User: The target is a nitrogen regulatory protein from an unclassified Hyphomicrobium, possibly a single domain of it.

Target sequence: MASCIIDFLSPRAVMLDVRVPTKLALLRTLSERAAAATGLPAETIFAELNKRESLGSTGMGDGIALPHAAYADLKQTFGLVARLKPPVEFEAIDSKPVDLAFLLLTPAGAEKTHLNALAAVSRRLRNRDVAEKLRMVNNENAFYDVLRGSA

Starting antibody Fv, each chain numbered sequentially: VH: QVQLVQSGAEVKKPGSSVKVSCKASGGTFLESAISWVRQAPGQGLEWMGGIKILYGATNYAQKFQGRVTITADESTSTAYMELSSLRSEDTAVYYCARRPLIYVGGSFAYRGGMDIWGQGTTVTVSS VL: QSALTQPASVSASPGQSITISCTGTSSDIGSYKSVSWYQQHPGKAPKLLIFDDSSRASGVSHRFSGSKSGNTASLTISGLQAEDEADYYCASLGPRRRIVFGTGTKVTVL

Backbone model:
């Protein structure tokens, strides 16, 4: 069965109206927040996300990015989502800047879990009604409720 | 073993639309990027666009932007390509082909070439 | 997006070697390990021979090899056989990650 986003996303892992000037600054900001939540070193997270981006941007179009990687020291799947204001250039497939970024970190060796989590996030964020609502809400709790489907 | 099976030949009038299906078997549809490639009689291969199933993300060749729509249905493991406002020069064989999603260094990326091809669908546009 | 440039035709006798060139720009061929090569017999779907510039697809004879230098990729067929008579296409990832095919090369075995 497909993963549910709430299995790996906490209400505390929602960042609204994040302001960063570049793709690298965005990845660094996401890494620092993920480090605070997971206890992993921020520079390690940043390095792995950059390594993944070098295989081709995780900007999937329509203002959405899904930076992701696996870590040996991570115990469980971790999600973090940011709404960016202004949008950030991310080398996305459609060349549009990104205003919604969902970071996904998984334990090493959990390929199927990793794939299922990516699919769950992708299905939710590419729903146009959901994405429109996420861009309109004015607080983190409302954002989270829209994302999990209880708004 | 992965296979791509396409819908049958079509004969169409100018100005109409055609929708070609591409059904995957062998259990890897989610892990595929499905491309559509056409070949007019006596001509070379021409990439039209594709869809990365995992992301639902589409990408189109500039020449076909606005006339082609590529979709997928995960429940039936089927991708679709619809070409509108048909003209006689759209007469061609239309192929679907997949590029695999690969787990590389702890993450998923699309690598490699189009390793599985459908049998092709002949579309004839005549008045 | 312009097609990648290939010679229109190449011919040689059985047992000889041929090389097919595929020339593009730094934004399609020159940037990544992304070049693939396809063989197409008349009336058949294309078949992948080479991917990632030089990696041979499963089940493909080692007589086929790929290389790349600058903005030009090359497919070499050694020990040419009658069954190698076909059309050959290169493909690469171009700007905006769009796939671009070469113009195609007809190989004739004399």
């Amino acid at each position: 069965m497909a993963s549910c986003i709430i299995d790996f996303l906490s209400p505390r892992a929602v960042m609204l109206d994040v302001r960063v000037p570049t793709k690298l600054a965005l990845l660094r900001t996401l890494s620092e927040r993920a480090a605070a939540a997971t206890g992993l070193p921020a520079e390690t997270i940043f390095a792995e996300l950059n390594k993944r981006e070098s295989l081709g941007s995780t900007g999937m179009g329509d203002g959405i990015a899904l930076p992701h990687a696996a870590y040996a020291d991570l115990k469980q799947t971790f999600g973090l989502v940011a709404r960016l204001k202004p949008p950030v250039e991310f080398e996305a497939i459609d060349s549009k800047p990104v205003d919604l970024a969902f970071l996904l970190l998984t334990p090493a060796g959990a390929e199927k879990t990793h794939l299922n989590a990516l699919a769950a996030v992708s299905r939710r964020l590419r729903n146009r009604d959901v994405a429109e609502k996420l861009r309109m809400v004015n607080n983190e709790n409302a954002f989270y409720d829209v994302l999990r489907g209880s708004a | 073993q992965v296979q791509l099976v396409q819908s049958g030949a079509e004969v169409k009038k100018p100005g109409s639309s055609v929708k070609v299906s591409c059904k995957a078997s062998g259990g890897t549809f989610l892990e595929s990027a499905i491309s559509w490639v056409r070949q007019a009689p006596g001509q070379g291969l021409e990439w039209m666009g594709g869809i990365k199933i995992l992301y639902g993300a589409t990408n189109y060749a500039q020449k076909f932007q606005g006339r082609v729509t590529i979709t997928a249905d995960e429940s039936t493991s089927t991708a679709y390509m619809e070409l509108s406002s048909l003209r006689s020069e759209d007469t061609a064989v239309y192929y679907c082909a997949r590029r695999p999603l690969i787990y590389v260094g702890g993450s998923f990326a699309y690598r490699g070439g189009m390793d599985i091809w459908g049998q092709g669908t002949t579309v004839t546009v005549s008045s | 997006q312009s097609a990648l440039t290939q010679p229109a035709s190449v011919s040689a006798s059985p047992g000889q070697s041929i090389t097919i060139s595929c020339t593009g720009t730094s934004s399609d061929i020159g940037s990544y390990k992304s070049v693939s090569w396809y063989q197409q017999h008349p009336g058949k779907a294309p078949k992948l021979l080479i991917f990632d510039d030089s990696s041979r697809a499963s089940g493909v004879s080692h007589r086929f090899s790929g290389s790349k230098s600058g903005n030009t990729a090359s497919l070499t067929i050694s020990g040419l056989q009658a069954e190698d008579e076909a059309d050959y296409y290169c493909a690469s990832l171009g700007p905006r990650r769009r796939i671009v095919f070469g113009t195609g090369t007809k190989v004739t075995v004399l």

Model: All structures and binding outcomes here are computed, not measured.

User: The first step makes heavy-chain replacements H:L30M, H:G106A and H:A109L. The old residues meet, respectively, the target's L115 and A119, the A70 backbone, and L55. What happens?

Model: By the model, this design is less likely to bind than the start, which stays the lead. H:A106 adds packing on A70 and H:L109 keeps L55, but H:M30 leaves L115, a possible cause.

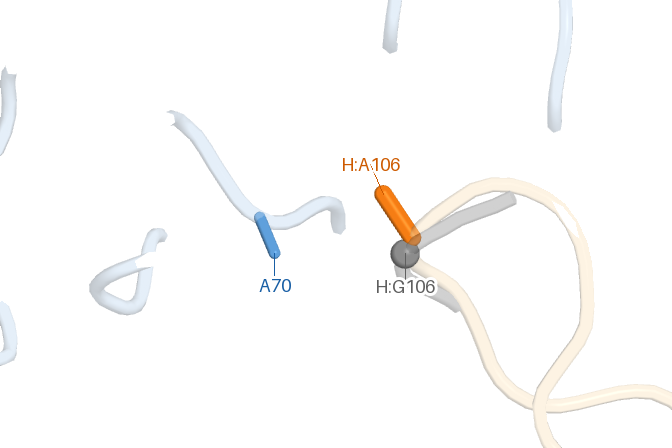
H:G106A beside target A70, with old side chains gray, new ones orange and the target blue. The close-ups each come from a single predicted structure, whose polar contacts are dashed; the text follows the consensus of the predictions, so the two can differ.

User: Next come H:K52Q, H:G106N, H:F108W and light-chain L:R96N. H:K52 grazes I93, H:G106 bonds to A70, H:F108 lies against E111, H114, L115 and L118, and L:R96 hydrogen-bonds to S95.

Model: The model finds binding more likely, making this the current lead. H:W108 keeps those contacts and adds a hydrogen bond to the E111 backbone, which phenylalanine's ring cannot donate. H:Q52 packs on I93 and H:N106 on A70, while L:N96 touches only lightly. Any of these may contribute.

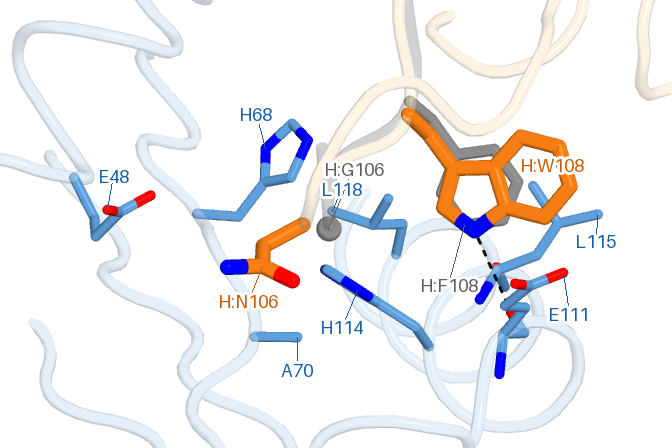
H:F108W and H:G106N with target A70, E111, H114, L115 and L118.

User: What about H:T58A, L:L93V, L:N96S and L:R97D? H:T58 and L:N96 brush I93, L:L93 has no steady contact, and L:R97 meets I93 and the S57 backbone.

Model: It is about as likely to bind, by the model, so the lead stands. L:S96 bonds to the backbones of E91 and A92 while L:D97 loses contact, perhaps an even trade.

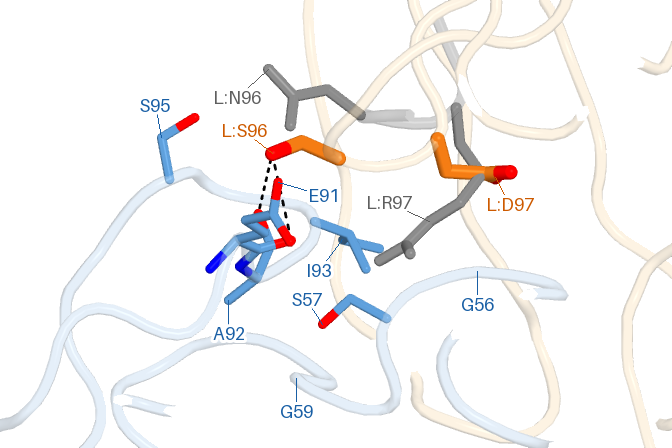
L:N96S and L:R97D near target S57, E91, A92 and I93.

User: And L:R97D with H:S107G and H:G113E? H:S107 rests on R52, and H:G113 has no steady partner.

Model: The predicted chance of binding is essentially unchanged, and the lead stays. L:D97 keeps I93 but not S57, H:G107 only skims R52, and H:E113 finds no partner. The lost contacts may be dispensable, or offset by new backbone bonds nearby.

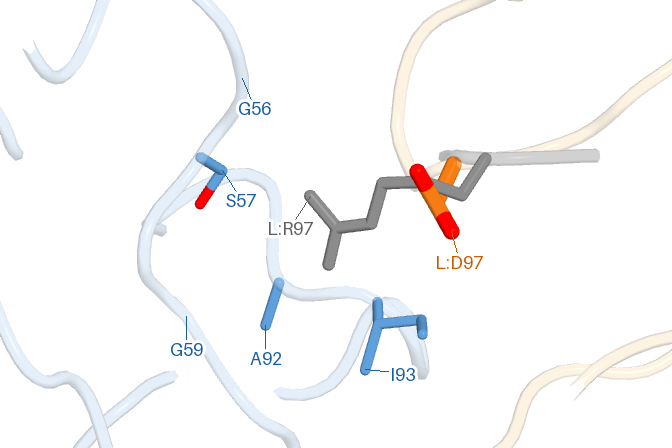
L:R97D near target S57 and I93.

User: Now L:R97D joins H:A57G and L:P95R. H:A57 sits against I93, while L:P95 makes no lasting contact.

Model: This one is more likely to bind, by the model, and becomes the current lead. L:R95, in CDR-L3, forms a salt bridge with E91 and a backbone bond with S57, plausibly outweighing its closeness to positive K23. H:G57 loosens on I93 and L:D97 still packs there. No variant isolates the arginine's share.

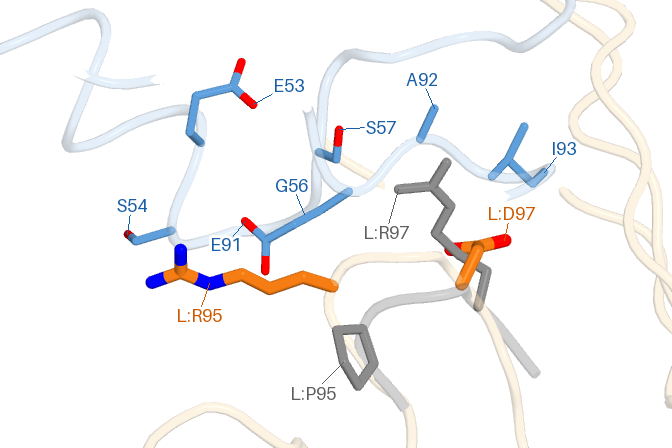
L:P95R and L:R97D with target S57, E91 and I93.

User: How do H:E31D, H:Y55N, H:L101E and H:Y110R fare? H:E31 and, faintly, H:L101 touch L115. H:Y55 covers M60 and L66, and H:Y110 grazes L55.

Model: Binding becomes much less likely, by the model. H:N55 keeps M60 but loses L66, and H:D31 and H:E101 lose L115. Shorter or charged side chains probably leave these hydrophobic residues poorly covered.

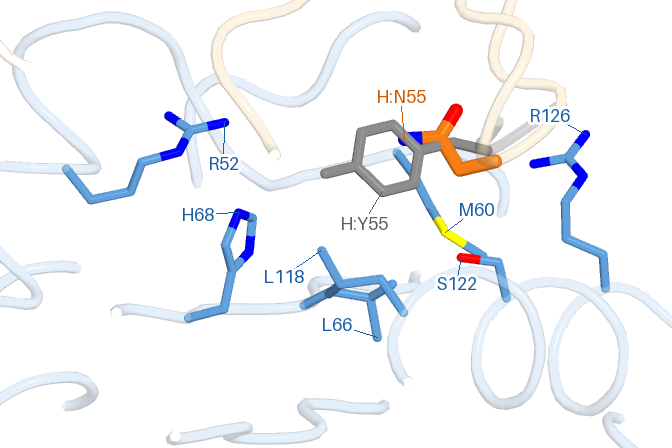
H:Y55N near target M60, L66 and R126.

User: Consider H:G56A, H:T58S, H:N59I and L:N96G. H:G56 skims R126, H:N59 packs on I93, and the other two touch the I93 loop lightly.

Model: The model rates it less likely to bind than the current lead. H:A56 gains a backbone bond to R126 and H:I59 keeps I93, but neighboring L:R95 loses its S57 bond and E91 packing. Glycine may loosen that light-chain loop.

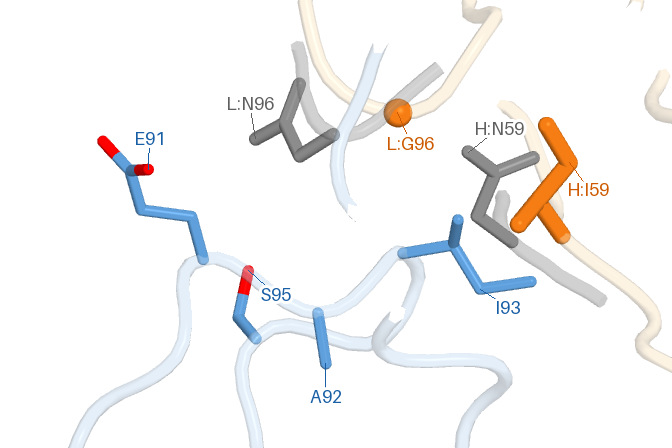
L:N96G and H:N59I beside target E91, A92 and I93.

User: What of H:G56Y, H:W108K and L:N96S? H:G56 and L:N96 make only glancing contacts, while H:W108 spans E111 to L118 and its backbone bonds to R52 and H68.

Model: This too is less likely to bind, by the model. H:Y56 gains packing on R126, but H:K108 retains only R52 and L115. A slender, charged lysine probably cannot replace the broad ring.

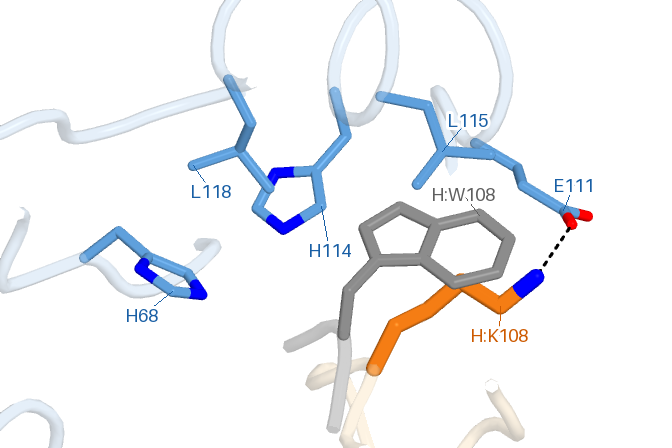
H:W108K facing target H68, E111, H114, L115 and L118.

User: Then H:I53R, H:T58S, H:S107Y and L:D97L? H:I53 has no steady contact, H:S107 meets R52, and H:T58 and L:D97 lie by I93.

Model: The predicted likelihood of binding drops sharply. H:R53 gains a backbone bond to R126 but puts like charges together. H:Y107 spreads over K51, R52 and L55, while H:V104 loses L55. Repulsion and crowding are both plausible.

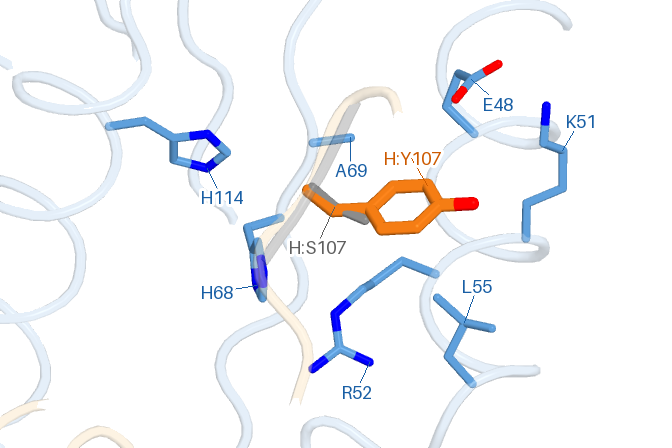
H:S107Y with target K51, R52 and L55.

User: Another step combines H:Q52Y, H:L54Y, L:R95Q and L:N96M. H:Q52 and, lightly, L:N96 touch I93. H:L54 sits on L115, L118 and A119, and L:R95 pairs with E91.

Model: By the model, it is less likely to bind. H:Y52 loses I93, H:Y54 loses A119 and the backbone bond to S122, and neutral L:Q95 gives up the salt bridge. New packing by L:M96 on M60 and I93 apparently cannot compensate.

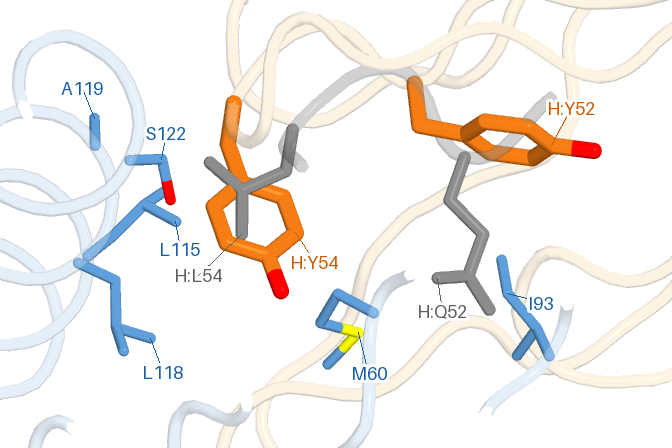
H:L54Y and H:Q52Y near target I93, L115, L118 and A119.

User: Suppose H:L54M, H:N59E, H:S107G and H:A109F? The originals contact the L115 helix, I93, R52 and L55, respectively.

Model: Binding is less likely in the model. H:M54 and H:E59 preserve the packing, and H:F109 reaches further, while H:G107 slackens on R52 and hydrogen bonds shift. The contacts offer no clear explanation.

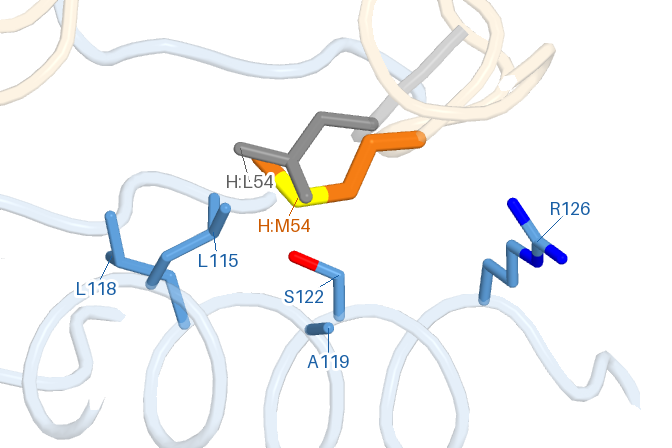
H:L54M against target L115, L118 and A119.

User: How about H:T58I, H:N59L and L:R95Y? The heavy-chain pair lie by I93, and L:R95 meets E91 and S57.

Model: The model makes this less likely to bind than the current lead. The heavy-chain pair keep their contacts. L:Y95 hydrogen-bonds to K23 and E53 and packs widely, but forms no salt bridge, suggesting that charge pairing may matter more than breadth here.

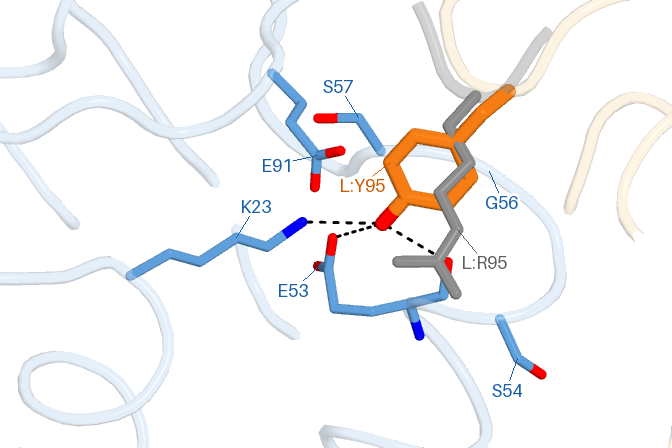
L:R95Y among target K23, E53, S57 and E91.

User: And H:L30F, H:A109D and L:N96D? H:L30 now just grazes R123, H:A109 rests on L55, and L:N96 brushes the E91 loop.

Model: It comes out less likely to bind, by the model, although H:F30 packs on L115 and A119 and H:D109 forms a salt bridge with R52. H:L54 loses L115, and a charge against hydrophobic L55 may be costly.

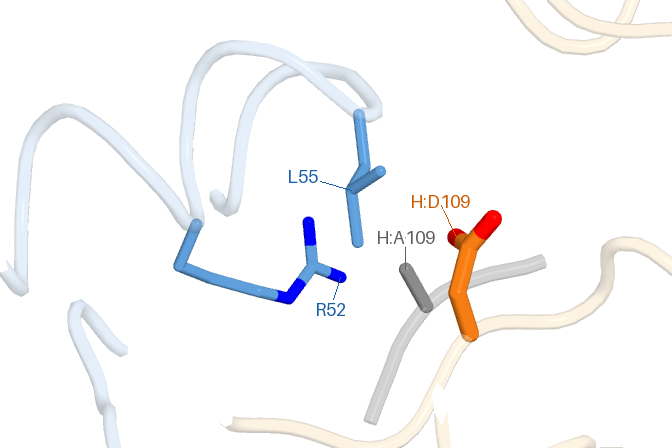
H:A109D beside target R52 and L55.

User: What follows from H:G56T, H:W108L and H:A109M? H:G56 skims R126, H:W108 lies along the E111 helix, and H:A109 touches L55.

Model: By the model, the result is far less likely to bind. H:T56 bonds to R126 through its backbone and H:M109 adds R52, but H:L108 loses E111 entirely. The missing ring is a plausible cause, though every step replacing H:G56 or H:A109 also fares worse.

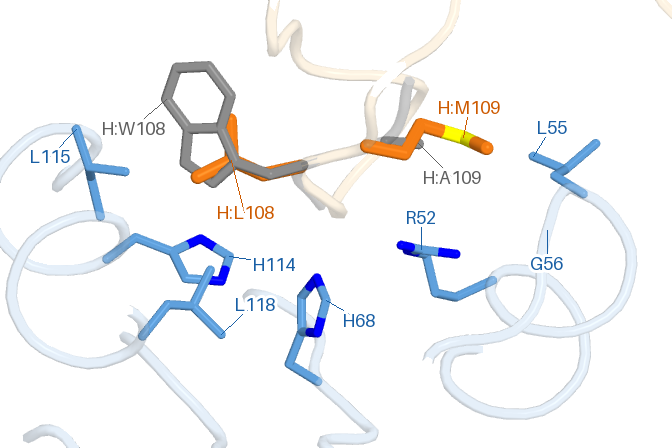
H:W108L and H:A109M with target R52, L55, H114, L115 and L118.

User: Which design is best overall?

Model: The lead from the fifth step, carrying H:K52Q, H:A57G, H:G106N, H:F108W, L:P95R, L:R96N and L:R97D. By the model, it is far more likely to bind than the start, with a confidently predicted interface.

Final sequence: VH: QVQLVQSGAEVKKPGSSVKVSCKASGGTFLESAISWVRQAPGQGLEWMGGIQILYGGTNYAQKFQGRVTITADESTSTAYMELSSLRSEDTAVYYCARRPLIYVGNSWAYRGGMDIWGQGTTVTVSS VL: QSALTQPASVSASPGQSITISCTGTSSDIGSYKSVSWYQQHPGKAPKLLIFDDSSRASGVSHRFSGSKSGNTASLTISGLQAEDEADYYCASLGRNDRIVFGTGTKVTVL

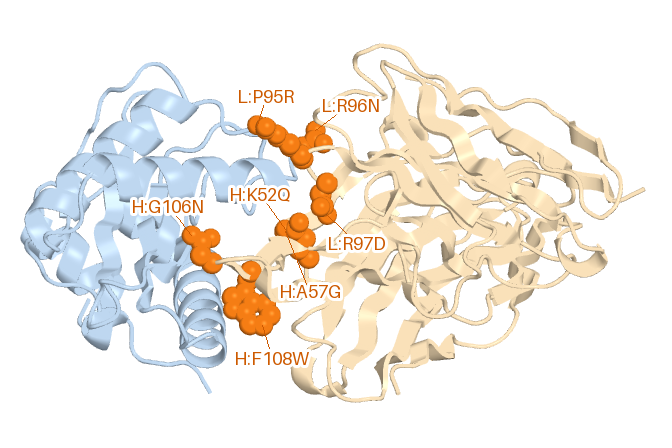
The final complex, with the target pale blue, the binder pale orange and changed side chains as orange spheres.

User: What does this target want from a binder?

Model: Replacements come in groups, so single-position preferences are inferences. In CDR-H3, the predictions favor a large aromatic at H:108, preferably tryptophan, against E111, H114, L115 and L118. Around it they favor asparagine at H:106, bonding to E48 and A70, and small residues at H:107 and H:109, by R52 and L55.

In CDR-H2, they favor leucine at H:54 on L115, L118 and A119, tyrosine at H:55 over M60 and L66, glycine at H:56, and polar H:Q52 and H:N59 against I93. Salt bridges from L:R95 to E91 and framework H:E74 to R123 complete the interface.

They disfavor shrinking the aromatics, removing the charge at L:95, and placing positive charge near R126 or acids against L55 and L115. Extra contacts alone do not reliably improve predicted binding.